# Design review: a nanobody against a heavy-metal-associated domain

The target is a heavy-metal-associated domain-containing protein from Actinomycetes, and the sequence here may be a single domain of it.

Target sequence: MTTTSVTVQGMTCGHCVASVTEELSEIAGVRAVDVVLETGAVTITSDAPLDPADVESAVTEAGYALA

Starting nanobody: QVKLEESGGGSVQTGGSLRLTCAASGRTDFIIRMGWFRQAPGKEREFVSGIRWHRPSGGYADSVKGRFTISRDNAKNTVDLQMNSLKPEDTAIYYCAARVLEEESGHFTLRYYWGQGTQVTVSS

The predicted pose of the binder on its target:
Amino acid sequence: MTTTSVTVQGMTCGHCVASVTEELSEIAGVRAVDVVLETGAVTITSDAPLDPADVESAVTEAGYALA
Amino acid sequence: QVKLEESGGGSVQTGGSLRLTCAASGRTDFIIRMGWFRQAPGKEREFVSGIRWHRPSGGYADSVKGRFTISRDNAKNTVDLQMNSLKPEDTAIYYCAARVLEEESGHFTLRYYWGQGTQVTVSS
């Protein structure tokens, strides 16, 4: 199990978090996603280290940006 | 907490149809995805079909494409799997699965829930 931490800009409500989480959870091997809405902090737990490009693509697909 | 209850399983002949329903109850404010997995005797649990809650689109395993249709009802928090043209190879225990985002004071955690399973048996 590996942990990846990123900060996501632009999330303002629970529905924003749900959209980001939906896209992140589609990445193969993702087992958990934890988000702190106030700060935009996102912690992703996965079977193996995630490709940073996959994380960025998921966040962008949801309509947001990495800090 | 979320509970998932499956219904609609049973026995049918080859070529028959069944409709499975899964109802989610409890803390269901942020369902992310619901779907179905199956496990045949002596095999590993495998994906069958899933539907995204926010950007609704159905996904299917290759073995069931064109025969199975997944749909959701937001008002009832249910997902249905219409299974047509059933084959003996479709015999398995079918499990409902849900990905649900749970919120506590601005902290959101993705949780995974499983139903107890419903038996589907397809005979020759």
């Amino acid at each position: 199990m590996t942990t990846t931490s990123v900060t996501v800009q632009g999330m303002t409500c629970g529905h924003c978090v749900a959209s980001v989480t939906e896209e992140l959870s589609e990445i193969a091997g993702v087992r958990a996603v934890d988000v702190v809405l106030e700060t935009g902090a996102v912690t992703i737990t996965s079977d193996a280290p995630l490709d940073p490009a996959d994380v960025e693509s998921a966040v962008t697909e949801a309509g947001y940006a990495l800090a | 907490q979320v509970k998932l209850e499956e219904s609609g399983g049973g026995s049918v002949q080859t070529g028959g149809s069944l409709r499975l329903t899964c109802a989610a109850s409890g803390r269901t404010d942020f369902i992310i995805r619901m779907g179905w997995f199956r496990q045949a005797p002596g095999k590993e649990r495998e994906f069958v079909s899933g539907i995204r809650w926010h950007r609704p689109s159905g996904g299917y395993a290759d073995s069931v494409k064109g025969r199975f249709t997944i749909s959701r009802d937001n008002a009832k928090n249910t997902v249905d799997l219409q299974m047509n043209s059933l084959k003996p190879e479709d015999t398995a225990i079918y499990y409902c699965a849900a990905r649900v985002l749970e919120e506590e004071s601005g902290h959101f955690t993705l949780r995974y829930y499983w139903g107890q399973g419903t038996q589907v048996t397809v005979s020759s």

The site covers a helix and a neighbouring strand. The target's helix runs from small and nonpolar residues (Gly14, Val17, Ala18) past Thr21 to an acidic stretch (Glu22, Glu23, Glu26), while the strand carries Arg31 through Val36. Numbering is sequential along each chain and follows no antibody scheme.

Every structure and change in binding described here is computed, not measured. Each design is made from and compared with the current lead, initially the starting nanobody.

## CDR3 across the helix and strand

The first design carries Arg99→Lys/Leu110→Trp. The binder's Arg99 hydrogen-bonds to target Ser25 and forms a salt bridge with Glu26, while its Leu110 rests against Thr21 and Val33, pairing backbones with the latter. Predicted binding is essentially unchanged, and the pair is not kept. Lys99 only grazes Ser25, and Trp110 spreads over target Thr21, Ser25 and Arg31 through Val33 without the backbone bond. Broader packing may offset the lost polar contacts, but neither mutation is tested alone.

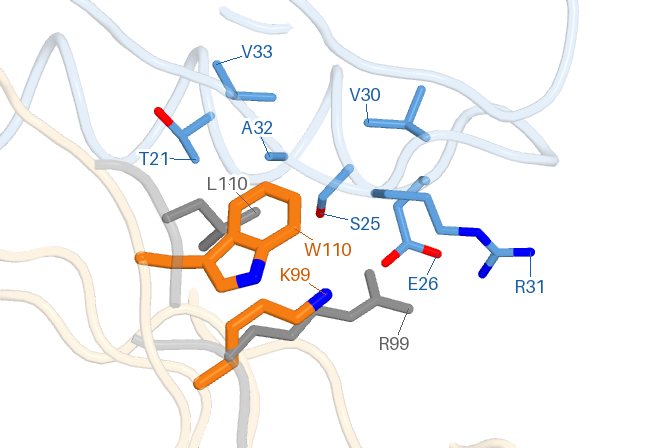
Arg99→Lys/Leu110→Trp near target Thr21, Ser25, Glu26 and Val33, with old side chains gray, new ones orange and target residues blue. These views use one predicted model apiece and draw its polar contacts as dashes; the text follows the consensus of the predictions, so the two can differ.

Leu101→Phe alters a binder residue that sits against Val17, Ala18 and Thr21 of the target helix. The design is predicted to bind far worse, and no reliable placement on the target emerges. A rigid aromatic ring is probably too bulky so close to the helix.

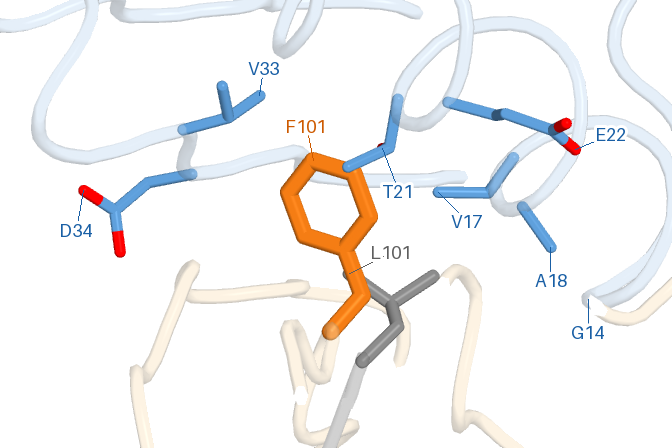
Leu101→Phe, overlaid on the lead's pose, beside target Val17, Ala18 and Thr21.

The binder's Phe108 contacts target Gly14, Val17 and Leu37, and its backbone bonds to that of Val35. Phe108→Trp is predicted to impair binding. Tryptophan keeps the backbone bond and helix contacts but leans on Val35 instead of Leu37, and binder Leu110 loses its packing against Val33. The larger ring seems to disturb how the loop lies along the strand.

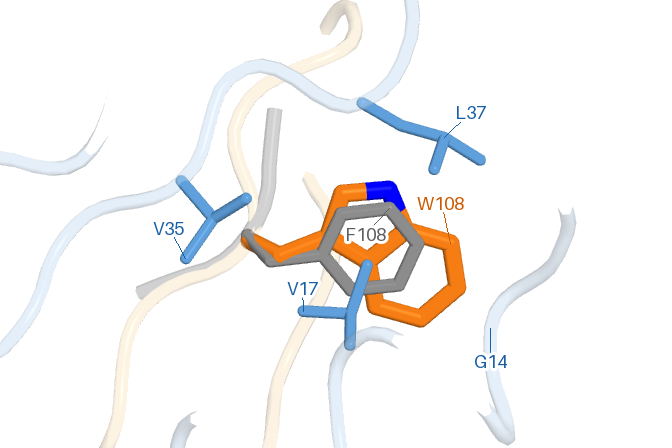
Phe108→Trp among target Gly14, Val17, Val35 and Leu37.

## CDR1 and CDR3 along the helix face

Phe30→Tyr/Ile32→Leu changes CDR1, where Phe30 touches target Gly14 and His15, and Ile32 touches Ala18 and Glu22. Predicted binding is improved, and this design becomes the current lead. Tyr30 stays on Gly14, Leu32 adds Thr21 to the isoleucine's contacts, and binder Tyr112 gains a hydrogen bond to the backbone of target Val30. Leucine's shape may suit the helix better, although the gain cannot be assigned to either mutation.

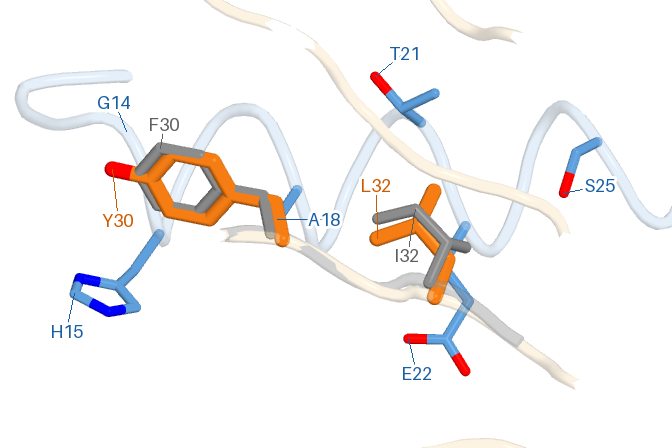
Phe30→Tyr/Ile32→Leu with target Gly14, His15, Ala18, Thr21 and Glu22.

Next, Leu110→Arg replaces the CDR3 leucine lying on target Thr21 and Val33. Predicted binding is sharply reduced, and the complex has no dependable arrangement. Since tryptophan is accommodated here alongside Lys99, the likelier problem is burying a charge between helix and strand, rather than size.

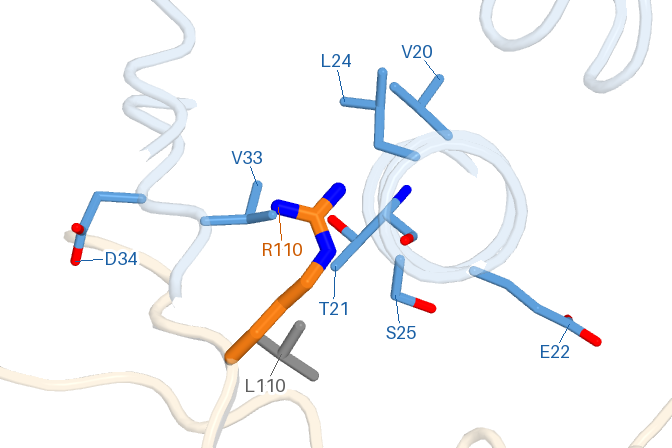
Leu110→Arg, overlaid on the lead's pose, near target Thr21, Leu24, Ser25 and Val33.

In CDR1, Leu32 covers target Ala18, Thr21 and Glu22. With Leu32→Lys, the nanobody is predicted to bind much worse and cannot be placed with confidence. Although Glu22 offers an opposite charge, this position apparently needs the nonpolar packing that leucine or isoleucine supplies.

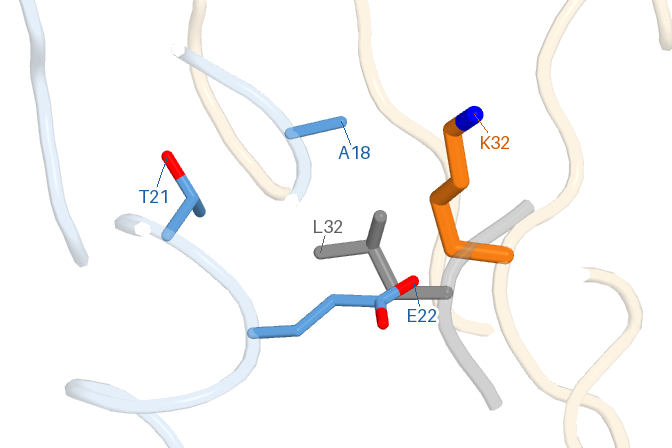
Leu32→Lys beside target Ala18, Thr21 and Glu22.

Phe108→Glu exchanges the CDR3 ring that meets target Gly14, Val17 and Leu37 for an acid. The mutation is predicted to impair binding severely, leaving the binding geometry uncertain. Glutamate would give up the ring's packing and bring a charge into nonpolar surroundings, which probably explains why it costs more than tryptophan.

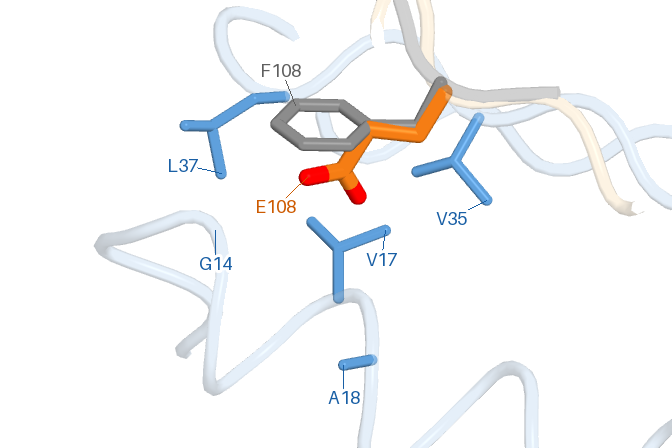
Phe108→Glu, overlaid on the lead's pose, with target Gly14, Val17, Val35 and Leu37.

## The acidic end of the helix and the adjoining loop

Tyr112→Asp changes a CDR3 residue that bonds to the backbone of target Val30 and lies against Arg31. Predicted binding is reduced. Asp112 makes no lasting contact, and binder Arg99 loses its bonds to Ser25 and Glu26. Aspartate may be too short to reach the target, and its charge may draw Arg99 away.

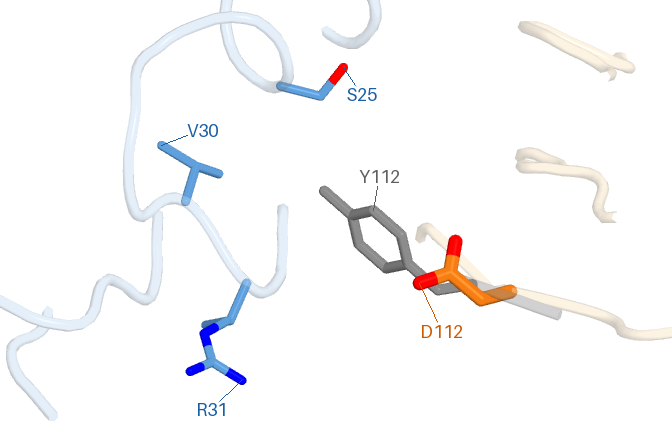
Tyr112→Asp near target Ser25, Val30 and Arg31.

Arg33→Glu/Leu110→Arg alters both the CDR1 arginine that pairs with target Glu26 and the leucine on Thr21 and Val33. This design is predicted to bind far worse, with no trustworthy pose. Glu33 might repel Glu26, but Arg110 alone already causes a large predicted loss, so the cost of the charge reversal is unknown.

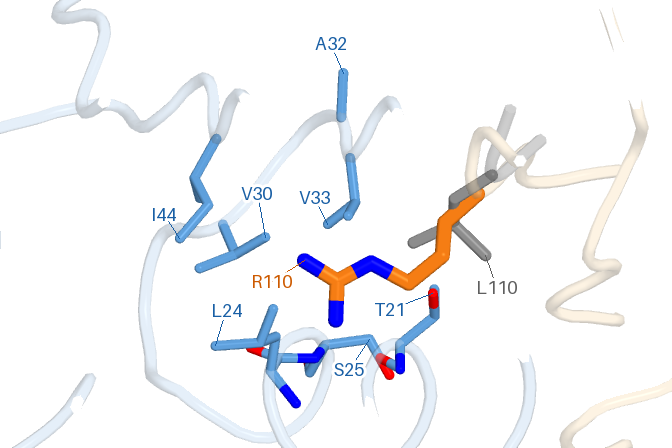
Leu110→Arg from the double mutant, overlaid on the lead's pose, near target Thr21, Leu24 and Val33.

Both of the binder's salt bridges to target Glu26 are involved in Arg33→Met/Arg99→Asn, as are the hydrogen bonds from Arg99 to Ser25. Predicted binding is greatly reduced. The new side chains only skim the target, and binder Tyr112 loses its bond to Val30. The binder's Arg52 picks up a salt bridge to Glu26, but that apparently cannot make up for two positive charges removed from this acidic patch.

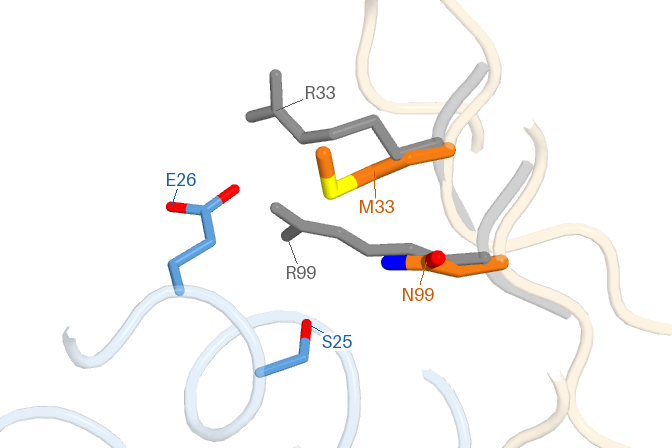
Arg33→Met/Arg99→Asn opposite target Ser25 and Glu26.

Arg33→Lys changes only the CDR1 partner of target Glu26. It is predicted to improve binding and joins Tyr30 and Leu32 in the current lead. Lys33 keeps the salt bridge, while binder Tyr112 loses its contacts with Val30 and Arg31. Lysine thus appears sufficient for the charge pairing, but the contacts do not explain the gain.

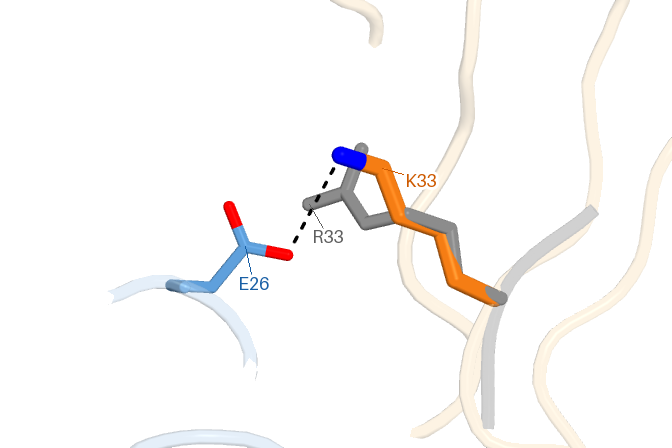
Arg33→Lys beside target Glu26.

## CDR2 and CDR3 on the helix

In Trp53→Lys/Leu101→Met, the original CDR2 tryptophan just brushes target Glu22, and the CDR3 leucine contacts Val17, Ala18 and Thr21. Together the mutations are predicted to impair binding strongly. Lys53 remains marginal, Met101 misses Thr21, and binder Arg55 no longer lies against target Glu61. Given the phenylalanine result, a need for leucine's shape at 101 is plausible, though Trp53 may also support the CDR2 loop.

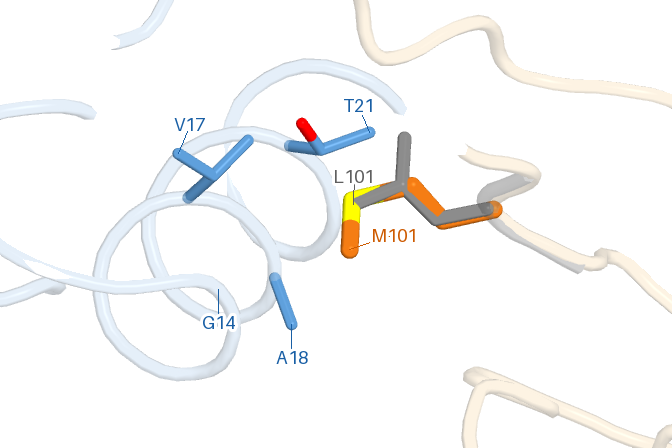
Leu101→Met from the double mutant, with target Gly14, Val17, Ala18 and Thr21.

Arg99→Leu is a single mutation of the CDR3 arginine bonded to target Ser25 and Glu26. The design is predicted to bind much worse. Leu99 hardly reaches Ser25, and a new hydrogen bond from binder Lys33 to that serine does not compensate. The positive charge probably matters, since lysine, tested with Trp110, is the only replacement here not accompanied by a large predicted loss.

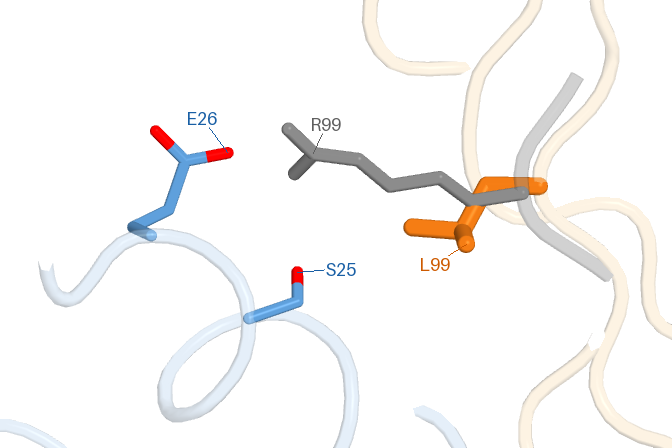
Arg99→Leu opposite target Ser25 and Glu26.

## The strand edge

His107→Gly/Phe108→Glu changes CDR3 neighbours: the histidine rests on target Val36, and the phenylalanine on Gly14, Val17 and Leu37. Predicted binding is heavily reduced, and the nanobody's position is unresolved. Glu108 is probably enough to account for this, as it does the same alone, so little can be learned about glycine at 107.

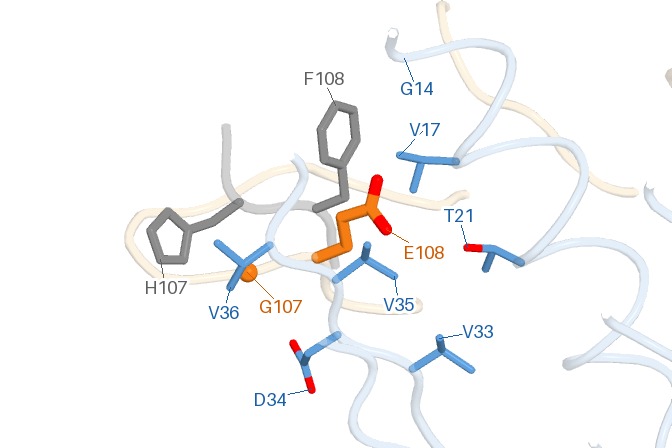
His107→Gly/Phe108→Glu, overlaid on the lead's pose, near target Gly14, Val17, Val35 and Val36.

The binder's Gly106 shares a backbone hydrogen bond with target Leu37. After Gly106→Pro, predicted binding is about the same, and the current lead keeps its glycine. Proline, which has no backbone NH, loses that bond and only lightly meets Val35 through Leu37. Binder His107 gains packing and a hydrogen bond with target Asp34, which may balance the loss.

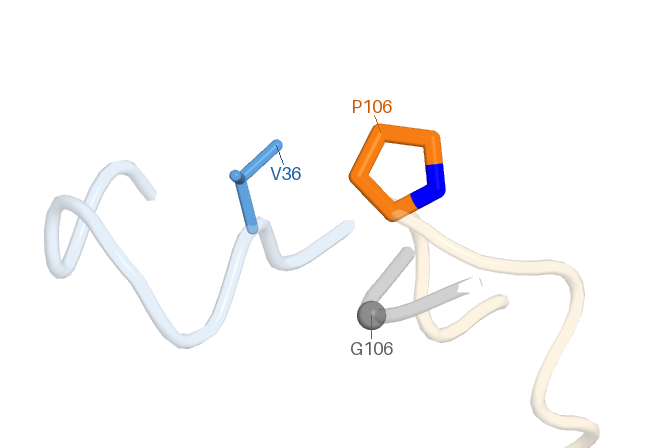
Gly106→Pro beside target Val36.

## CDR2 at the middle of the helix

His54→Ile replaces a CDR2 residue that lies against target Glu22 and bonds to it through its own backbone. This design is predicted to bind better and becomes the current lead. Ile54 keeps both interactions and extends onto target Ala18 and Ser19, while the backbone of binder Trp53 gains a bond to Glu22. The branched nonpolar side chain likely fits the helix surface more closely and helps seat the loop.

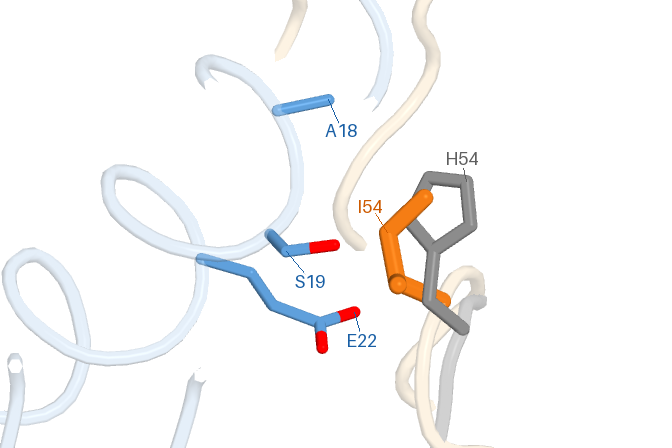
His54→Ile with target Ala18, Ser19 and Glu22.

## The whole interface

The best design overall carries Phe30→Tyr/Ile32→Leu/Arg33→Lys/His54→Ile, with CDR3 unchanged. It is predicted to bind far better than the starting nanobody, and its interface is modelled with confidence.

Final sequence: QVKLEESGGGSVQTGGSLRLTCAASGRTDYILKMGWFRQAPGKEREFVSGIRWIRPSGGYADSVKGRFTISRDNAKNTVDLQMNSLKPEDTAIYYCAARVLEEESGHFTLRYYWGQGTQVTVSS

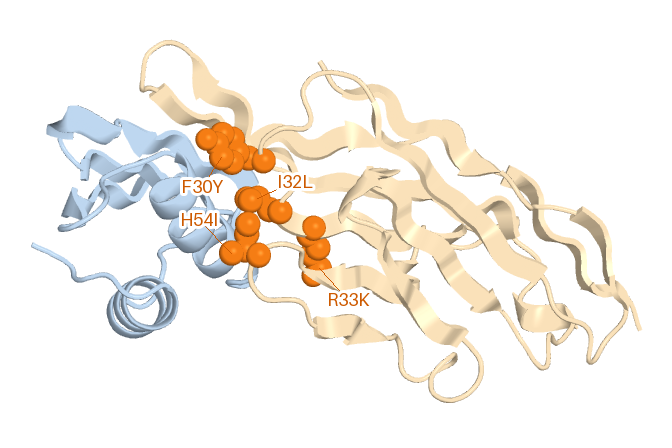
The whole final complex, with the target pale blue, the binder pale orange and side chains that differ from the start as orange spheres.

The predictions favor a binder with a closely fitted nonpolar core: Leu32 and Leu101 on the helix, Phe108 and Leu110 between helix and strand, and Ile54 extending the packing to target Ala18 and Ser19. An aromatic residue at binder position 30 covers target Gly14 and His15. CDR3 follows the strand through backbone bonds from positions 106, 108 and 110, of which the one at 106 appears dispensable.

At the acidic patch, they favor positive side chains. The binder's Lys33 and Arg99 pair with target Glu26. Its Arg52 and Arg55, neither varied here, engage Glu22, Glu23 and Glu61 between them.

They disfavor the charged residues tried in the core (lysine at 32, glutamate at 108, arginine at 110), even when an opposite charge lies nearby. They also weigh against bulkier aromatics at 101 and 108, an uncharged residue at 99 and aspartate at 112.